This site on a PRC-barrel domain-containing protein from Gammaproteobacteria bacterium TMED182 mixes both charges with exposed hydrophobic side chains, spread over helix, strands and a long loop. A binder has to cover the nonpolar surface without burying charged or polar groups unpaired. The binder here was an antibody Fv, numbered sequentially along each chain. All structures and binding effects came from computation, and none was measured.

Target: MQQGDIVSIVTISGEYVGEVSEFLSDNSIRLSNPRMILSDGKGQMGFAKGICVSGVESPEEQIFMSYVFIAETNDKVANAWKEATSQIITAPKPTLVK

Starting design: VH: QVQLVQSGAEVKKPGSSVKVSCKASGYTDDDFIVHWVRQAPGQGLEWMGWIYSFGSFTQYNEKFKGRVTITADKSTSTAYMELSSLRSEDTAVYYCARKEGYELYWGQGTTVTVSS VL: DIQMTQSPSSLSASVGDRVTITCKASQNVRNYLAWYQQKPGKAPKSLISSASYLQSGVPSRFSGSGSGTDFTLTISSLQPEDFATYFCQQHHSDDRTFGQGTKVEIK

Structure prediction before any mutation:
Amino acid sequence: MQQGDIVSIVTISGEYVGEVSEFLSDNSIRLSNPRMILSDGKGQMGFAKGICVSGVESPEEQIFMSYVFIAETNDKVANAWKEATSQIITAPKPTLVK
Amino acid sequence: QVQLVQSGAEVKKPGSSVKVSCKASGYTDDDFIVHWVRQAPGQGLEWMGWIYSFGSFTQYNEKFKGRVTITADKSTSTAYMELSSLRSEDTAVYYCARKEGYELYWGQGTTVTVSS
Amino acid sequence: DIQMTQSPSSLSASVGDRVTITCKASQNVRNYLAWYQQKPGKAPKSLISSASYLQSGVPSRFSGSGSGTDFTLTISSLQPEDFATYFCQQHHSDDRTFGQGTKVEIK
């Protein structure tokens, strides 16, 4: 698990999906374009409108501290995250340049 | 290749609702992403929202929030857009756009006319 | 909302001309910009994604460049089938706004 990976983090406040910008010391991580996962318990999933009520609704980055665990995001949720944050009506850019 | 067929033209009265369908044929993925975009006569394009049929992830343009509902039926490979409380300014051609791999395929458009 | 402003609003050109259309965003949209072609009475057609990625089946005379706030669509040698209206769209923010369009007409 490295910079640029799309990860899911579980915290005491909820589950978040984002791209790893930087691993920080002491169980902390900087995520790019983080989104909070919501579930109705009936098979419906979505992203919350923001990640905190009083903060910027769609922050470009956020530091998360004291998370319970990190997992690699499954392909389907990663596709939803890519659509929400990259808003691609068209295909994403190939990684040939980088 | 994937072909998208939208439901036919509709004439609606103010205050009513319209539901436009967008069905894919030829290739049917279980999970798909569909965007809805509209174009008023003589105007540019306006993004309305998208759905991903996995988990029913949706995102809406705030301009339409409360009036637009986007749904999907995985078994028929069909997406739907419903716009409620119609007004004359909702008169437009409504397009669906379905993502397949790195490509985006467009439906033929559905004309919705709102008049008394 | 991020405002997308295209320049020019319209232009007249001849077959074989080099055509340049610009798109300016009111905020940084990184490289999350797409270009579409639309002919009268037809659905839009995707040309370019991610500022510079040419879509499948789009002729190589089309190219896109730019990042941040300033973007350019270039048609290196205009062909008869290229007379259409071109739209940019940012897909960085939740509003997914389009430019107002640039109509390319026969001179």

## Candidate 1

Heavy-chain Y52D with light-chain Y32F and S93R yielded a binder predicted to grip far less firmly than the starting design. In CDR-H2, Tyr52 had rested against target Lys76, Asn79 and Ala80, whereas aspartate only grazed Lys76. The pose shifted, and heavy-chain Asp31 lost its salt bridge to that lysine. These losses on the helix probably outweighed light-chain Phe32 meeting target Ser86 and light-chain Arg93 pairing with target Glu57.

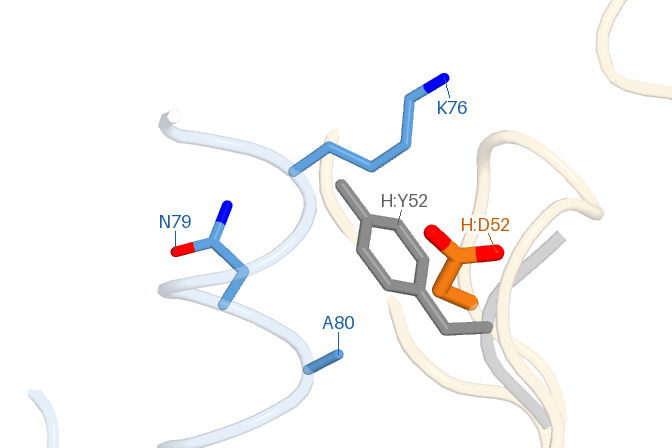
Heavy-chain Y52D beside target Lys76, Asn79 and Ala80, with the old side chain gray, the new one orange and target residues blue. The close-ups each come from a single predicted structure, whose polar contacts are dashed; only those that persist from model to model count as bonds in the text.

## Candidate 2

In short, the prediction for heavy-chain I33R, H35G and L104I was much worse. The binder's Ile33 and His35 had flanked target Glu83, the histidine hydrogen-bonding to it, while its Leu104 lay against target Ile89. Glycine cannot replace that side-chain bond, but with no reliable pose the cause remained uncertain.

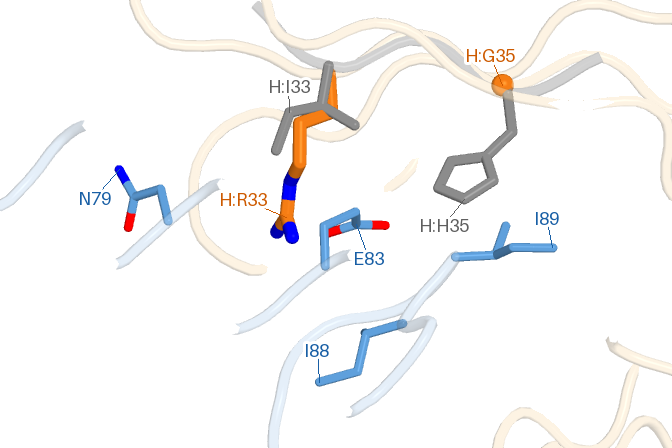
Heavy-chain I33R and H35G laid onto the earlier pose, with target Asn79, Glu83, Ile88 and Ile89.

## Candidate 3

When the binder took on heavy-chain D31L and light-chain R96K, the computed result was a loss of binding. Leucine in CDR-H1 still touched target Lys76 but could not pair with its charge. Lysine in CDR-L3 lost arginine's hydrogen bond to the target Glu83 backbone, perhaps through shorter reach. Either loss could have mattered.

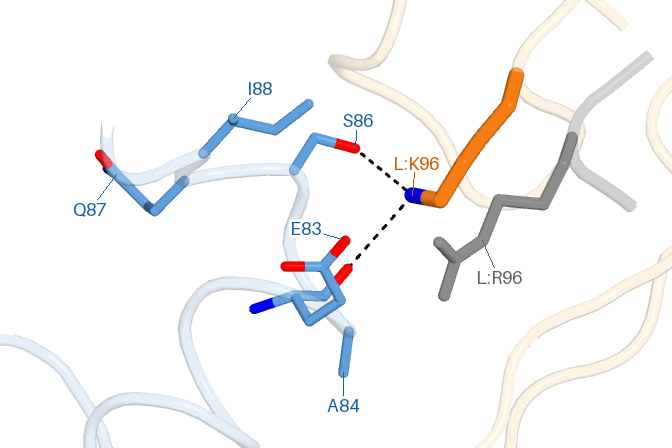
Light-chain R96K near target Glu83, Ala84 and Ser86.

## Candidate 4

Heavy-chain K99R and light-chain H92K made a predicted tighter binder, and both were carried forward. Arginine in CDR-H3 kept the salt bridge to target Glu83 and also laid its larger side chain against target Ile88. Lysine in CDR-L3 turned a glancing contact with target Glu60 into a salt bridge. Together these apparently outweighed heavy-chain Tyr102 leaving target Pro92.

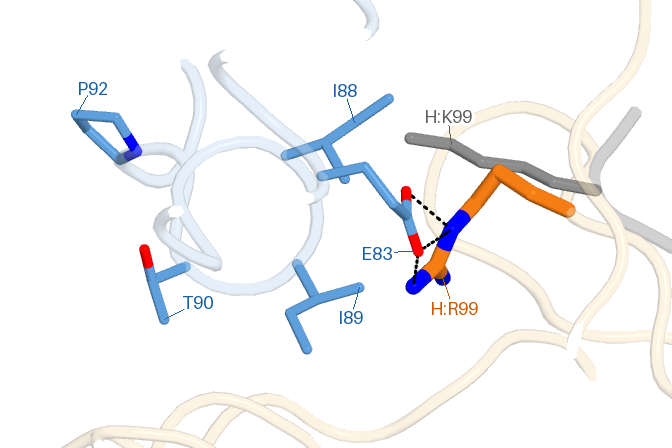
Heavy-chain K99R near target Glu83, Ile88 and Thr90.

## Candidate 5

With heavy-chain G55K, F57W and Y102E, modelled affinity rose above the best design so far, and all three were kept. In CDR-H2, Lys55 preserved the backbone hydrogen bond to target Met45 and added packing on target Gln44 and Met45. Trp57 set a larger ring on the same target patch of Ile37, Met45, Gly46, Phe47, Val77 and Ala80. In CDR-H3, residue 102 moved from target Ala91 to Ile88 and Ile89.

Target Lys76 also gained a salt bridge from heavy-chain Asp30 and a hydrogen bond to its backbone from heavy-chain Tyr52. Fuller coverage plausibly helped, though no single substitution could be credited.

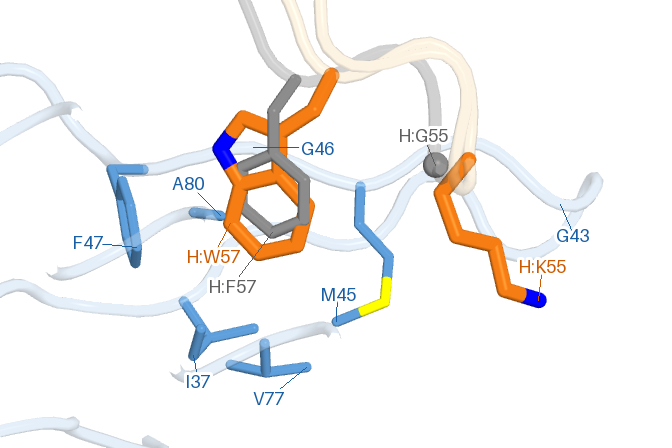
Heavy-chain F57W and G55K with target Ile37, Met45, Phe47, Val77 and Ala80.

## Candidate 6

Heavy-chain K55G and E102D gave a binder expected to hold less firmly than candidate 5. Glycine kept the backbone bond to target Met45 but gave up the packing around it, and the shorter aspartate reached target Ile89 but not Ile88. Heavy-chain Asp30 also lost its salt bridge. Side-chain length seemed to matter at one or both positions.

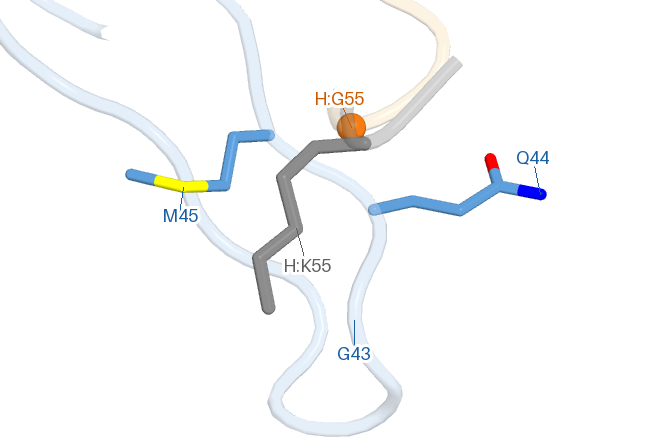
Heavy-chain K55G beside target Gly43, Gln44 and Met45.

## Candidate 7

For heavy-chain I33W and E102L, the computed verdict was far worse. Tryptophan extended its contact from target Glu83 to Asn79 and Ala80, while heavy-chain Tyr52 lost its hold on target Asn79 and its bond to the Lys76 backbone. The bulky ring may have crowded its neighbour. Leucine, although hydrophobic, retained target Ile89 but lost Ile88.

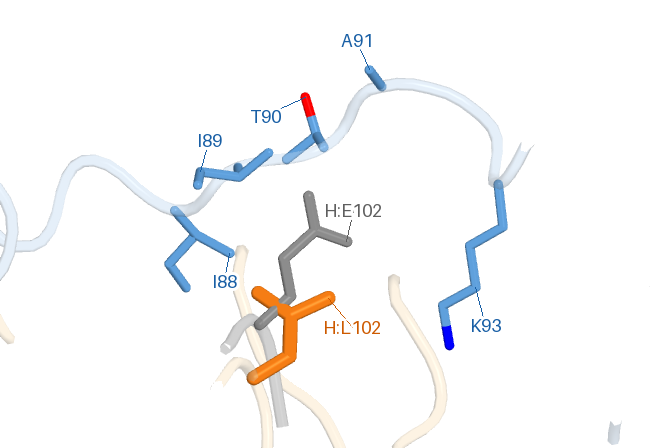
Heavy-chain E102L near target Ile88, Ile89 and Lys93.

## Candidate 8

Adopting heavy-chain D31T and Y52H brought a predicted loss of binding. Threonine reduced the salt bridge with target Lys76 to simple packing. Histidine kept the bond to that residue's backbone and still covered target Asn79 and Ala80, but its smaller ring no longer lay against Lys76. Both changes pointed to poorer engagement of this lysine.

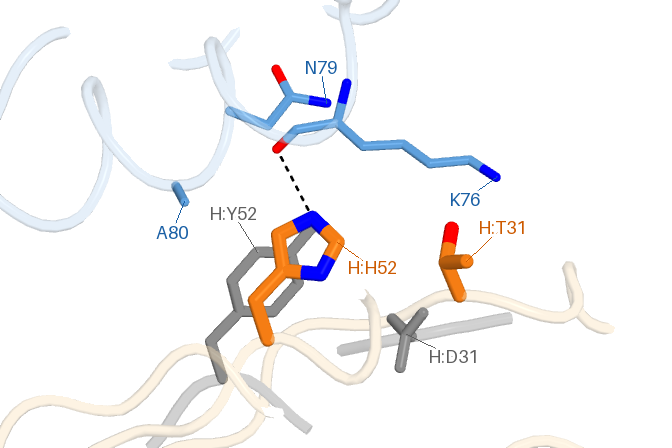
Heavy-chain Y52H and D31T beside target Lys76, Asn79 and Ala80.

## Candidate 9

Heavy-chain K55L and light-chain R96L left the binder looser, as modelled, than the best design so far. Heavy-chain Leu55 held target Met45 but dropped Gln44, and light-chain Leu96 had no side-chain donor for the target Glu83 backbone. Two polar contacts with target Lys76 also vanished, and new CDR-H2 hydrogen bonds to target Gln44 and Met45 apparently did not compensate.

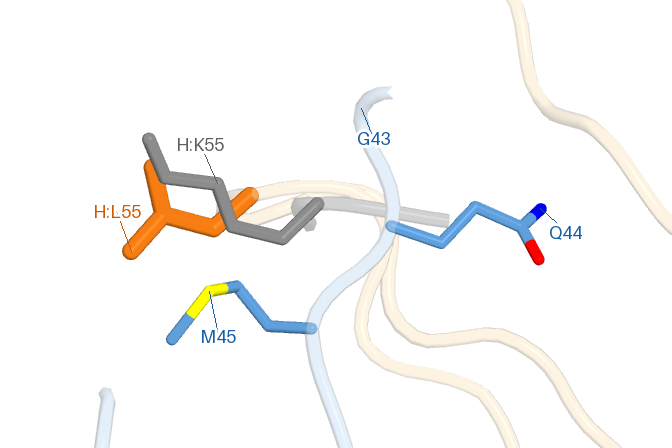
Heavy-chain K55L beside target Gly43, Gln44 and Met45.

## Candidate 10

With heavy-chain W50Y and K55P, predicted affinity sank far below candidate 5. Proline, which lacks an amide hydrogen and constrains the chain, lost the backbone bond to target Met45. Tyrosine covered target Glu83 but, unlike tryptophan, not Ala84. CDR-H2 thus appeared to loosen on strand and helix together.

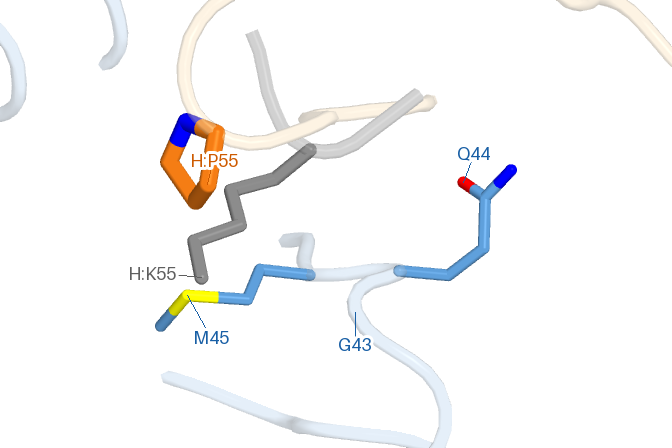
Heavy-chain K55P beside target Gly43, Gln44 and Met45.

## Candidate 11

Heavy-chain T58V and light-chain Y32R yielded a binder predicted to grip more firmly, which became the best design so far. Heavy-chain Thr58 had made no lasting contact, but valine, a good strand former, met target Gln44 and bonded backbone to backbone with Met45. Arginine in CDR-L1 traded tyrosine's contacts with target Ser86 and Gln87 for a salt bridge to Glu60.

The pose shifted, bringing heavy-chain His35 and Trp47 onto target Ile88 and pairing the backbones of heavy-chain Ser56 and target Met45. The gain may have owed as much to this repositioning as to either side chain.

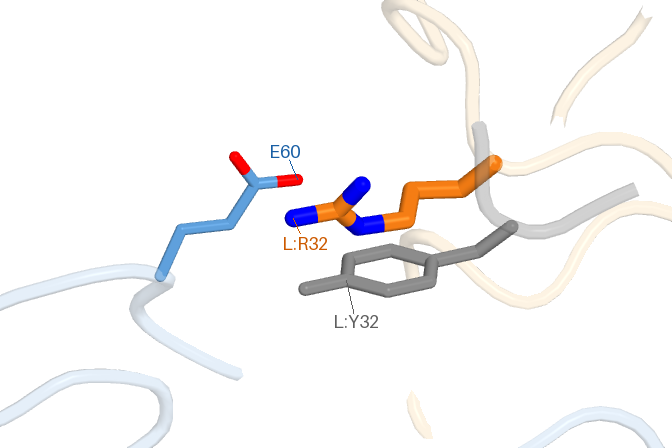
Light-chain Y32R near target Glu60, with the old binder laid onto the new pose.

## Candidate 12

Heavy-chain D31T and S56R were predicted to be, in a word, worse. Threonine again forfeited the salt bridge to target Lys76. Arginine reached the target Lys42 backbone, but position 56 lost its backbone bond to target Met45, and two framework hydrogen bonds to target Gln44 disappeared. The exchange was probably a poor one.

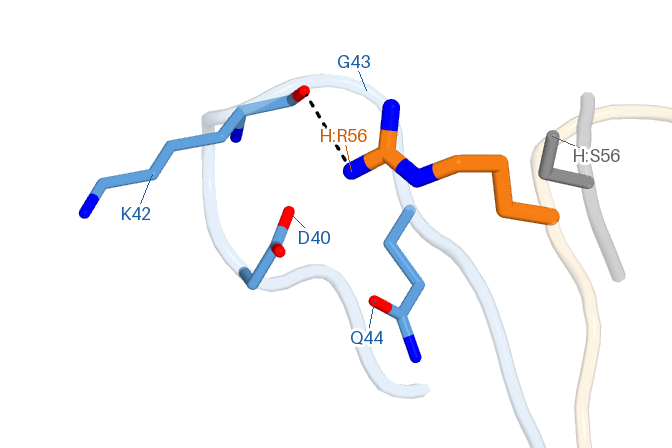
Heavy-chain S56R near target Asp40, Lys42 and Gln44.

## Candidate 13

Once the binder took on heavy-chain W50N and light-chain R32Y, the modelled result was a large loss of binding. Tryptophan had spanned target Ala80, Glu83 and Ala84, while the small, polar asparagine only brushed Glu83. Tyrosine regained target Ser86 and Gln87 at the cost of the Glu60 salt bridge, and the pose moved. Since earlier leading designs had carried this tyrosine, the lost tryptophan was the likelier cause, though it was not isolated.

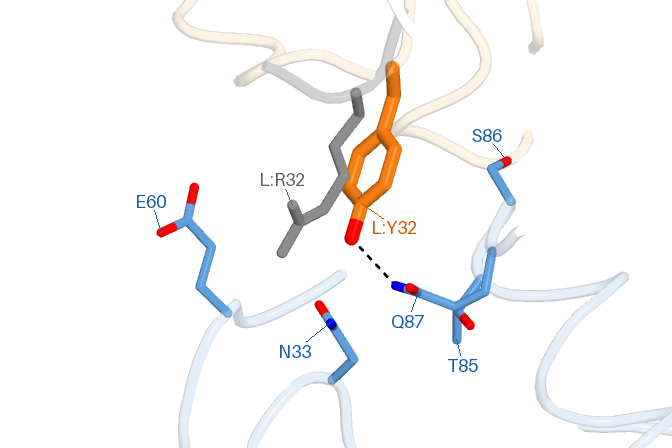
Light-chain R32Y near target Glu60, Ser86 and Gln87.

## Candidate 14

Heavy-chain D30Y, K55H and Q59W made the binder far looser, by prediction, than candidate 11. Tyrosine abandoned the salt bridge to target Lys76 and found no stable partner. Histidine added a bond to the target Gly43 backbone, and tryptophan exchanged target Ala84 for Phe47, Ala48 and Lys49. The pose shifted and heavy-chain His35 and Trp47 left target Ile88, so the new contacts seemingly displaced more useful ones.

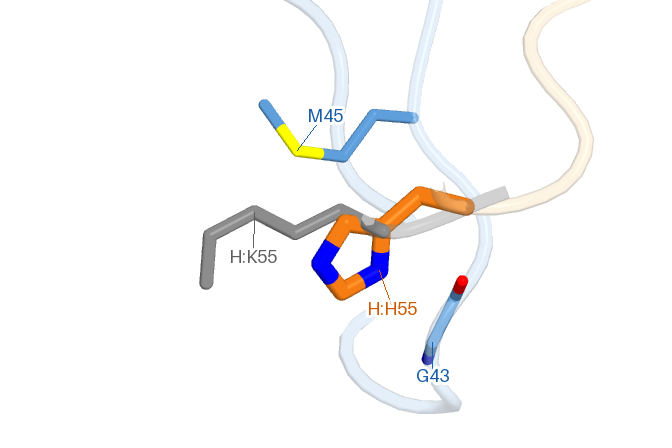
Heavy-chain K55H beside target Gly43 and Met45.

## Candidate 15

With heavy-chain W57F and light-chain Q55L and H91T, computed affinity fell below the best design so far. The smaller phenylalanine missed target Ile37 and Gly46, leucine lost target Ala91, and threonine replaced packing on target Ser86 and Gln87 with a backbone hydrogen bond to Ser86. Phenylalanine had covered the whole patch in an earlier design, so an accompanying shift in pose may have contributed.

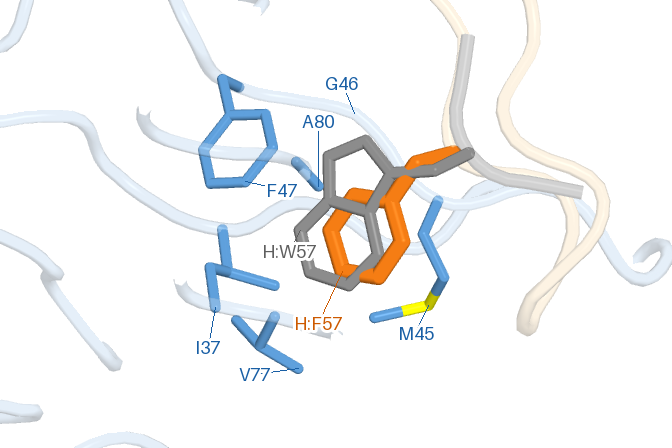
Heavy-chain W57F with target Ile37, Met45, Gly46 and Phe47.

## What the target favored

Candidate 11 was the best overall, predicted to bind far better than the start. It carried heavy-chain G55K, F57W, T58V, K99R and Y102E, and light-chain Y32R and H92K.

Final design: VH: QVQLVQSGAEVKKPGSSVKVSCKASGYTDDDFIVHWVRQAPGQGLEWMGWIYSFKSWVQYNEKFKGRVTITADKSTSTAYMELSSLRSEDTAVYYCARREGEELYWGQGTTVTVSS VL: DIQMTQSPSSLSASVGDRVTITCKASQNVRNRLAWYQQKPGKAPKSLISSASYLQSGVPSRFSGSGSGTDFTLTISSLQPEDFATYFCQQHKSDDRTFGQGTKVEIK

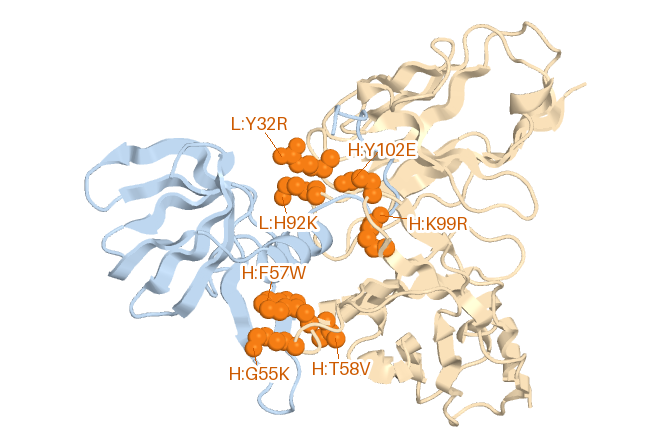
The final complex, with the target pale blue, the binder pale orange and side chains that differ from the start as orange spheres.

Because substitutions came in groups, preferences at single positions remained inferences. On the target helix, the predictions favored aspartates at heavy-chain 30 and 31 for target Lys76, large aromatics at heavy-chain 50 and 52, and heavy-chain Ile33, His35 and Arg99 around target Glu83. Near target Met45, they favored CDR-H2 backbone pairing, with heavy-chain Lys55 and Val58 flanking Trp57 on the hydrophobic patch.

They also favored basic side chains at light-chain 32 and 92 near target Glu60, arginine at light-chain 96 for the target backbone, glutamate at heavy-chain 102, and close packing around target Ile88 and Ile89. They argued against neutralizing the partners of target Lys76, shrinking the CDR-H2 aromatics, putting proline at heavy-chain 55, or adding bulk at heavy-chain 33.